The site on the flagellar biosynthesis/type III secretory pathway chaperone of Garciella nitratireducens poses a problem of mixed chemistry. Its helices display leucines and isoleucines among glutamines and charged side chains, so a binder has to cover greasy surface without stranding polar groups away from water.

The target sequence: MELIDFLKKQKELLEDIKNCLEREKQVLIKGEGKNLLEIVKEKQDYISILNAIEKERNQSYPDLNLREMEKQGKLPFDIKKIGNELRSLSEKISILQQTNILLTKQSLEYINTLLFIFQGNEKSINLSYSPDGKLGSNINQDSSILDTSV

The starting design, a 93-residue minibinder: MDKELKEAIARLEARAKTLEEKRQERETMSPEDREDYIMEDMIDNLIFLNSKLSLLIAVMDYPGPDDPRRRRVLRRVEKQLDEMEEEEKRRKK

Structure prediction before any mutation:
Amino acid sequence: MELIDFLKKQKELLEDIKNCLEREKQVLIKGEGKNLLEIVKEKQDYISILNAIEKERNQSYPDLNLREMEKQGKLPFDIKKIGNELRSLSEKISILQQTNILLTKQSLEYINTLLFIFQGNEKSINLSYSPDGKLGSNINQDSSILDTSV
Amino acid sequence: MDKELKEAIARLEARAKTLEEKRQERETMSPEDREDYIMEDMIDNLIFLNSKLSLLIAVMDYPGPDDPRRRRVLRRVEKQLDEMEEEEKRRKK
Repeated sequence: MELIDFLKKQKELLEDIKNCLEREKQVLIKGEGKNLLEIVKEKQDYISILNAIEKERNQSYPDLNLREMEKQGKLPFDIKKIGNELRSLSEKISILQQTNILLTKQSLEYINTLLFIFQGNEKSINLSYSPDGKLGSNINQDSSILDTSV
Repeated sequence: MDKELKEAIARLEARAKTLEEKRQERETMSPEDREDYIMEDMIDNLIFLNSKLSLLIAVMDYPGPDDPRRRRVLRRVEKQLDEMEEEEKRRKK
């Protein structure tokens, strides 16, 4: 497989991932939760293929440094063009991803609050005014759903 | 909170710390050097988002801790994070 063929396949996968993120965003906004798991599975498959292609490209071209070739003016035009397209697509994906991370975080915080209220009487009597305990006199550091802030 | 959910949350928190360390490392690099990591960092963040969404699905769609569908979704989280860590080790060769 030639270098340009690897890069074209990577571009196709990034376009597919972007489509998944767009559909994912709509599900998260509208609450029409059909197929969210299906979108996640599809995106996971594309990511795995993308990693496999990157691995194969690096094995086929272990000494290639595209940035160095571009600095020396030795980068073929078709390689430079698709490299720019990949950068642009990656930037669009990153923006859309940031949106979906925020929407997911908001949904998790809402669910976490509901789980705390619904389940809290058994755990909360022991943990409601402090996190789960670590061993010792300050045993209130065990992780909970409420501590998932990333 | 069931054991499998607690384990998935803990693993996601650990991965979040690793991603933040990488972000801080990138900030010490020149813009030119950061370009070598754009794809890697994007993929890491995509996997992390997928794992957070899987967590959301597990708790939203399968609230019973004994539901095998919940366990299956949470196992997907573990598998994805395992692959991410294996790729990270491979790239450091």

All structures and effects on binding here are computed predictions, with nothing measured. Each candidate is compared with the parent sequence, the best design so far. Residues belong to the binder unless marked as the target's. At the start, the binder's second helix supplies the contacts from D33 to V59, and its third helix those from V73 to R91.

The first candidate is D33E+N45W+Q80E. D33 forms a salt bridge with target R67, N45 a backbone hydrogen bond to target Q97, and Q80 a hydrogen bond to target Q44. The predicted outcome is no real change in binding, and the parent sequence stays. W45 lies against target Q97, Q98 and I101, while E33 and E80 largely disengage. Added packing may offset the lost polar contacts.

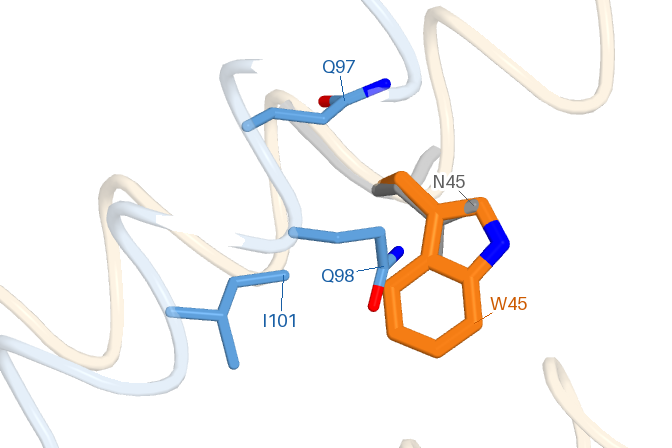
N45W near target Q97, Q98 and I101, with the old side chain gray, the new one orange and target residues blue. Here and below, any dashes link polar atoms that lie close in one sampled model; the text follows the consensus of the predictions, so the two can differ.

Next is L46R+L56I+R90Y. L46 sits among target I17, L21, I47 and Q97, L56 meets target S107 and L108, and R90 meets target K55. Predicted binding worsens sharply. The binder cannot be placed reliably, so its new contacts are unknown. Burying arginine's charge in a mostly hydrocarbon patch is a plausible cause, though that swap is not isolated.

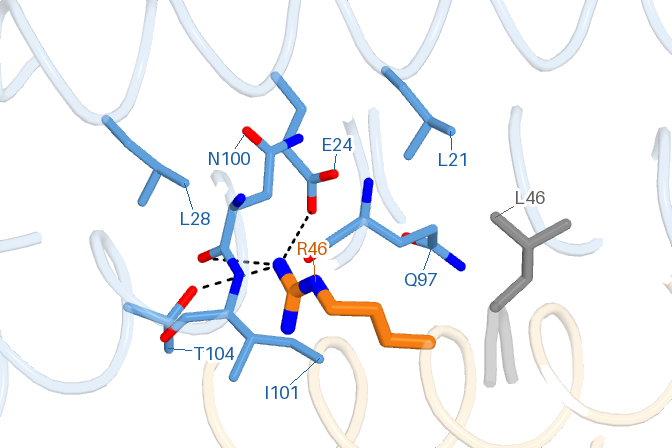
L46R with target L21, E24, Q97 and N100.

In E35L+I43F+L49Y, the outgoing E35 pairs with target R87, I43 touches target L50, and L49 touches target N100 and I101. What follows for modelled binding is no net effect. L35 only grazes its partner, F43 keeps its own, and Y49 hydrogen bonds to target E24. The binder shifts and L53 leaves target E24, L28 and T104, so gains and losses may cancel.

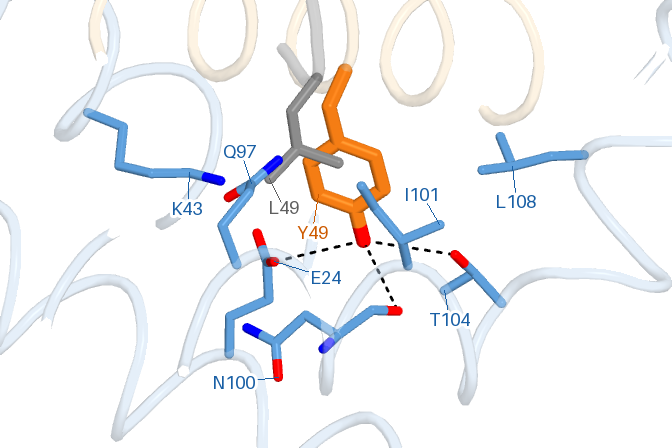
L49Y among target E24, Q97, N100, I101 and L108.

M42I+L53A+D61E replaces M42, against target L14, S90 and I93; L53, against target E24, L28, V40 and T104; and D61, which has no steady partner. The swaps are predicted to render the binder more potent, and this becomes the parent sequence. I42 keeps target S90 and I93 and adds a backbone hydrogen bond to target Q97. A53 meets target L36, and E61 target G33. The smaller alanine may let the helix reseat, as the pose does shift, but the credit cannot be divided.

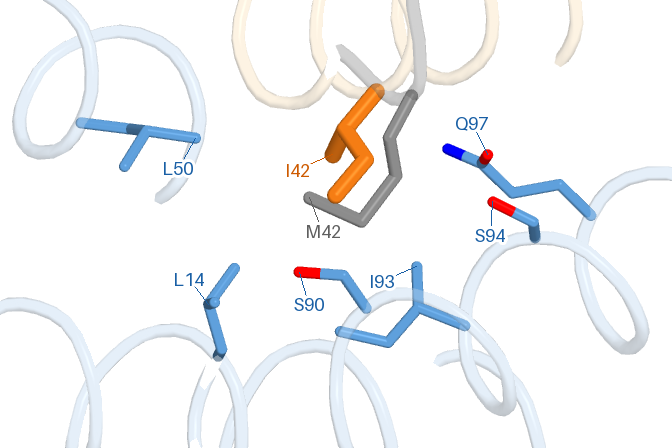
M42I beside target L14, S90, I93 and Q97.

Before I38Q+M39W+N45Q, I38 grazes target S90, M39 rests on target E54, and N45 on target Q97. The computed effect on binding is strongly unfavorable. Q38 has no steady partner, W39 spreads over target Q10, E54 and L86, and Q45 hydrogen bonds to target Q98. I42 loses its backbone bond to target Q97 while L46 gains one. The bulky indole may fit poorly, but the contacts do not explain so large a drop.

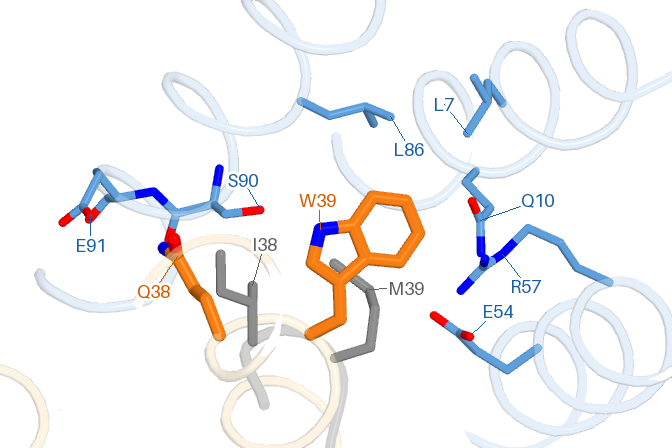
M39W and I38Q near target Q10, E54, L86 and S90.

N50A+I57P+P63F alters N50, which hydrogen bonds to target K43 and the backbone of target V40; I57, which covers target L36 and L37; and P63, a loop residue without steady contact. The predicted outcome is a large loss of binding, with no dependable placement. Alanine cannot make those side-chain bonds, and proline tends to break a helix, so either could be responsible.

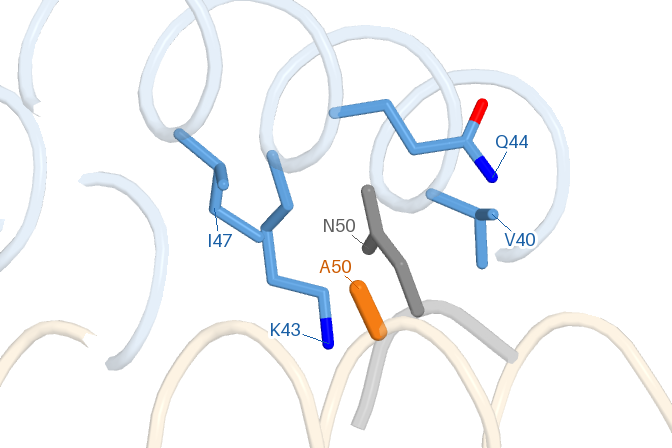
N50A with target V40, K43, Q44 and I47.

For I42M+N45K+M60Q, the old contacts are I42 with target S90, I93 and Q97, N45 with target Q97, and M60 with target G31 and I111. Modelled binding worsens greatly. M42 lacks the backbone hydrogen bond, K45 bonds to target Q98, and Q60 only brushes target S107. The binder moves, separating E35 from target R87 and L46 from target I47, which suggests a poorer seat for the whole helix.

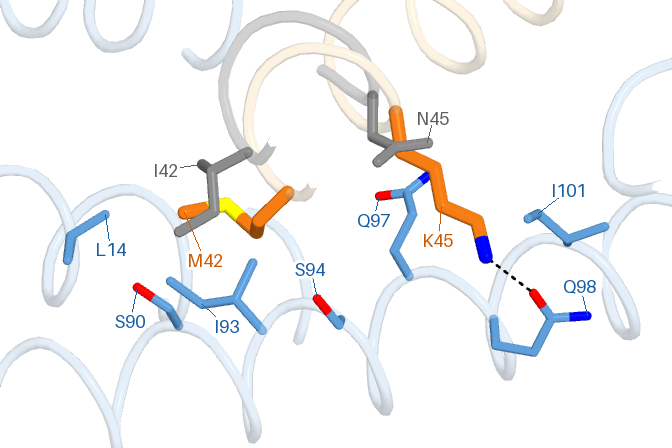
I42M and N45K near target S90, I93, Q97 and Q98.

The binder is next changed by E32Y+E35P+L49I. E32 touches target R67 and pairs with target K71, E35 pairs with target R87, and L49 lies on target E24, N100 and I101. What follows is severe predicted impairment. Y32 stays on target R67 and I49 meets target Q97 and I101, but the replaced glutamates' salt bridges are gone. That loss, helix strain from proline or the altered branching at 49 may contribute.

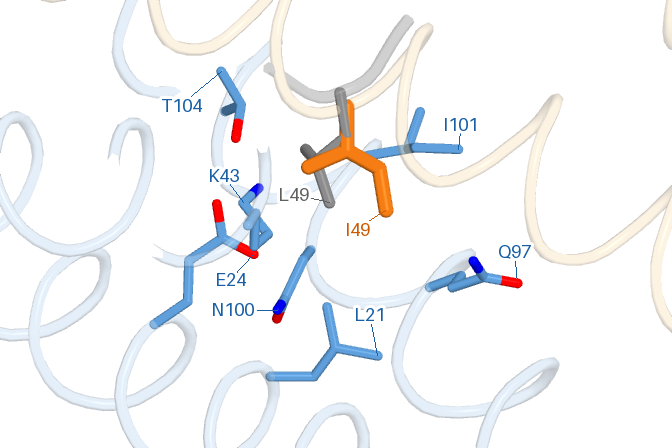
L49I among target E24, Q97, N100 and I101.

E35K+L55K+M60L acts on E35, paired with target R87; L55, on target L108; and M60, on target G31 and I111. It is expected to render the binder far less potent. K35 now sits close to the positive target R87, K55 stays on target L108, and L60 retains only target I111 in a shifted pose. Charge repulsion is a likely cost, perhaps compounded by setting lysine against a leucine.

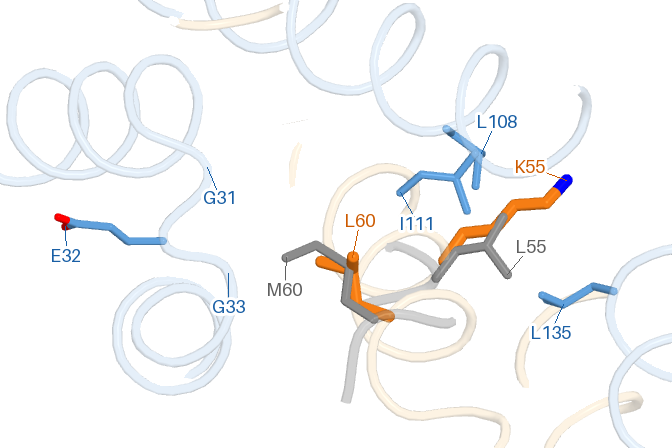
M60L and L55K with target G31, L108 and I111.

In E32M+L46M+F48Y, the outgoing E32 contacts target R67 and K71, L46 target I17, L21 and I47, and F48 target I101. The computed effect on binding is essentially null. M32 makes a backbone hydrogen bond to target R67, M46 lies against target I17, K43 and I47, and Y48 stays on target I101. Flexible, nonpolar methionine seems an adequate stand-in for leucine, and the salt bridge to target K71 appears dispensable.

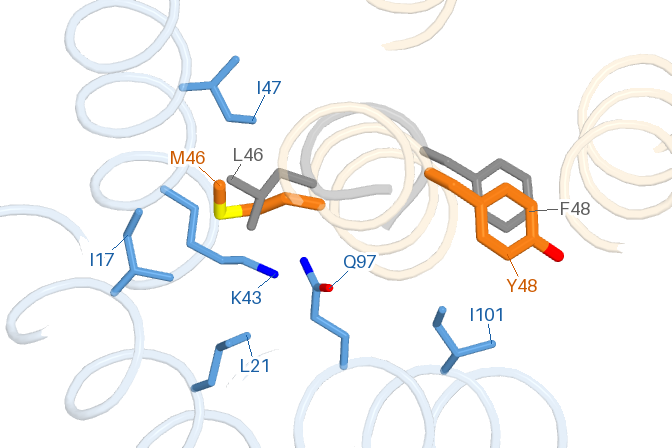
L46M and F48Y beside target I17, L21, I47 and I101.

Before E35Q+I47Y+V59I, E35 pairs with target R87, the binder's I47 faces the target's I47, and V59 touches target I111. The predicted outcome is little change in binding. Each new residue keeps that neighbor as the pose shifts. Q35 gives up the salt bridge, but Y47 hydrogen bonds to target N51 and D33 pairs with target R67, which may compensate.

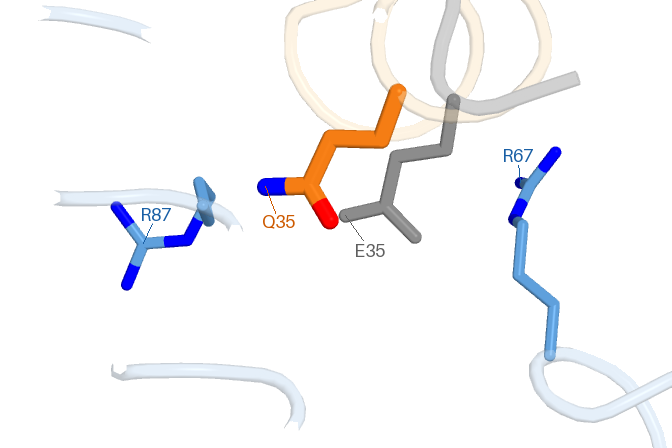
E35Q with target R67 and R87.

L46A+I47M+E61P replaces L46, set against target I17, L21 and I47; the binder's I47, also on target I47; and E61, on target G33. Predicted binding worsens steeply. A46 reaches only target I47, M47 preserves its contact, and P61 disengages. Alanine probably leaves the hydrophobic patch underfilled, while proline may disturb the end of the helix.

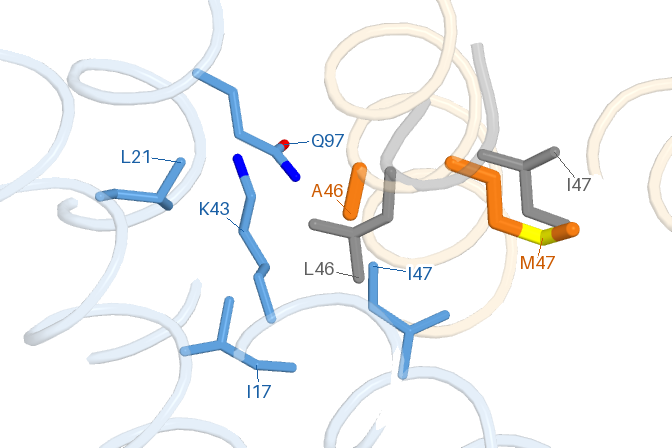
L46A and I47M near target I17, L21 and I47.

For M1T+L46R+M60L, M1 starts out brushing target N112 and Q119, L46 covering target I17, L21 and I47, and M60 touching target G31 and I111. What follows for modelled binding is heavy impairment, and no reliable complex emerges. Both candidates carrying R46 behave this way despite different companion swaps, which strengthens the inference that this patch rejects a charged side chain.

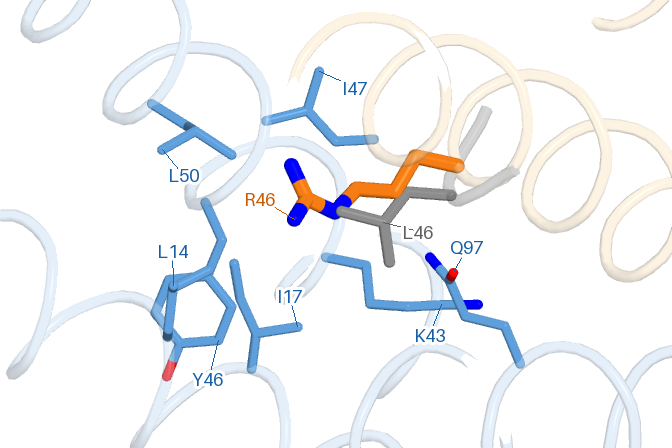
L46R laid onto the earlier design's pose, with target L14, I17, I47 and L50.

I42V+F48A+S54A alters I42, which contacts target S90, I93 and Q97; F48, on target I101; and S54, which grazes target V40. The swaps are predicted to render the binder less potent. V42 keeps only target S90, A48 loses contact, and A54 skims target L37 and V40. The binder shifts, drawing L49 off target E24 and N100. The shorter side chains probably cover too little surface.

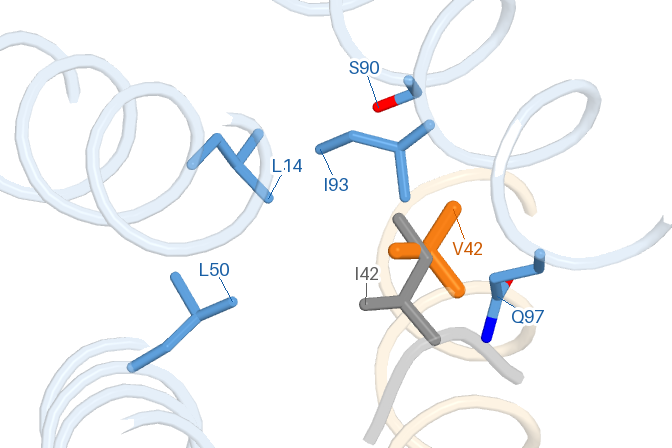
I42V beside target S90, I93 and Q97.

In E35D+I38M+M60R, the outgoing E35 pairs with target R87, I38 grazes target S90, and M60 touches target G31 and I111. The computed effect on binding is favorable, and this becomes the parent sequence. D35 keeps the salt bridge, M38 extends over target L86, R87 and S90, and R60 stays on target I111. Nearby, D33, M39 and I42 pick up target R67, Q10 and L14, respectively. Methionine's longer reach may help seat this end of the helix, although no swap is isolated.

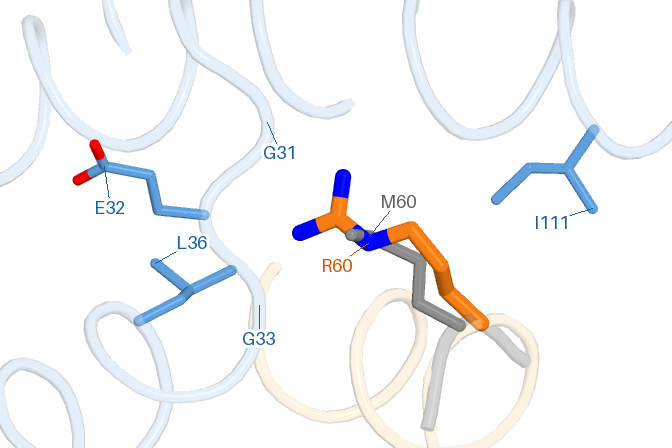
M60R near target G31, L36 and I111.

Before M39I+I43S+N50D, M39 spans target Q10, L14 and E54, I43 covers target L50 and N51, and N50 hydrogen bonds to target V40 and K43. The predicted outcome is a loss of binding. I39 meets target L50 and E54, and S43 trades packing for a hydrogen bond to target N51. D50 forms a salt bridge with target K43 but lies near the negative target E24 and cannot donate to the backbone of target V40. The new polar contacts apparently fail to repay these costs.

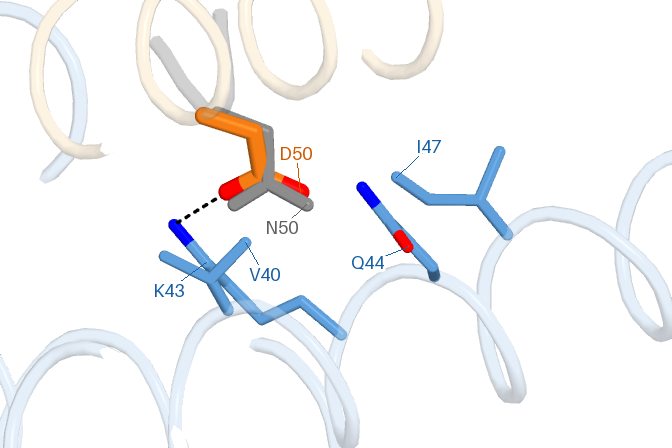
N50D with target V40, K43, Q44 and I47.

K52Q+R60Q+R76H replaces K52, along target T104, K105 and L108; R60, on target I111; and R76, on target Q44. Predicted binding holds, and the parent sequence stays. Q52 hydrogen bonds to the backbone of target I101, Q60 keeps target I111, and H76 has no steady partner. Positive charge seems unnecessary at these positions.

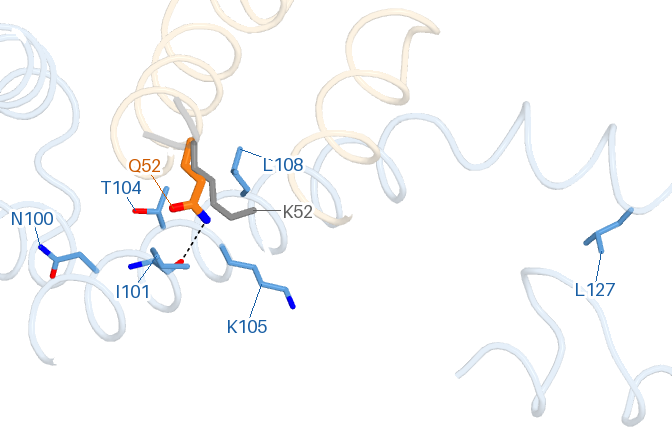
K52Q among target I101, T104, K105 and L108.

The best design combines M42I+L53A+D61E with E35D+I38M+M60R. It is predicted to bind far better than the start, with a confidently modelled interface.

Its sequence: MDKELKEAIARLEARAKTLEEKRQERETMSPEDRDDYMMEDIIDNLIFLNSKASLLIAVREYPGPDDPRRRRVLRRVEKQLDEMEEEEKRRKK

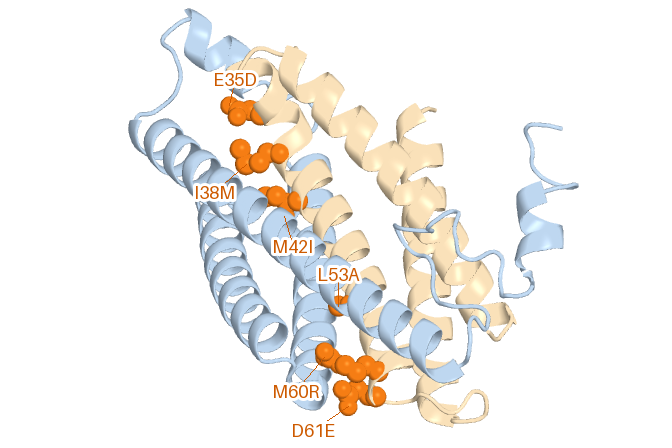
The final complex, with the target pale blue, the binder pale orange and side chains that differ from the start as orange spheres.

The predictions favor an unbroken helix with a nonpolar center. Position 46 suits leucine or methionine against target I17 and I47. The best design surrounds it with I42 on target L14, S90 and I93, methionines at 38 and 39, and an aromatic 48 and L49 on target I101. A small A53 meets target L36, while L56, I57 and V59 continue the hydrophobic face. Among polar contacts, the predictions favor asparagine at 50, bonding to target V40 and K43, and acids at 33, 35 and 36 facing target R67 and R87, though leucine or glutamine at 35 is tolerated.

Because the swaps come in groups, the cautions remain inferences. The predictions disfavor arginine or alanine at 46, lysine opposite target R87, proline within the binding helix, loss of the amide at 50, and trimming the side chains at 42, 43 and 48.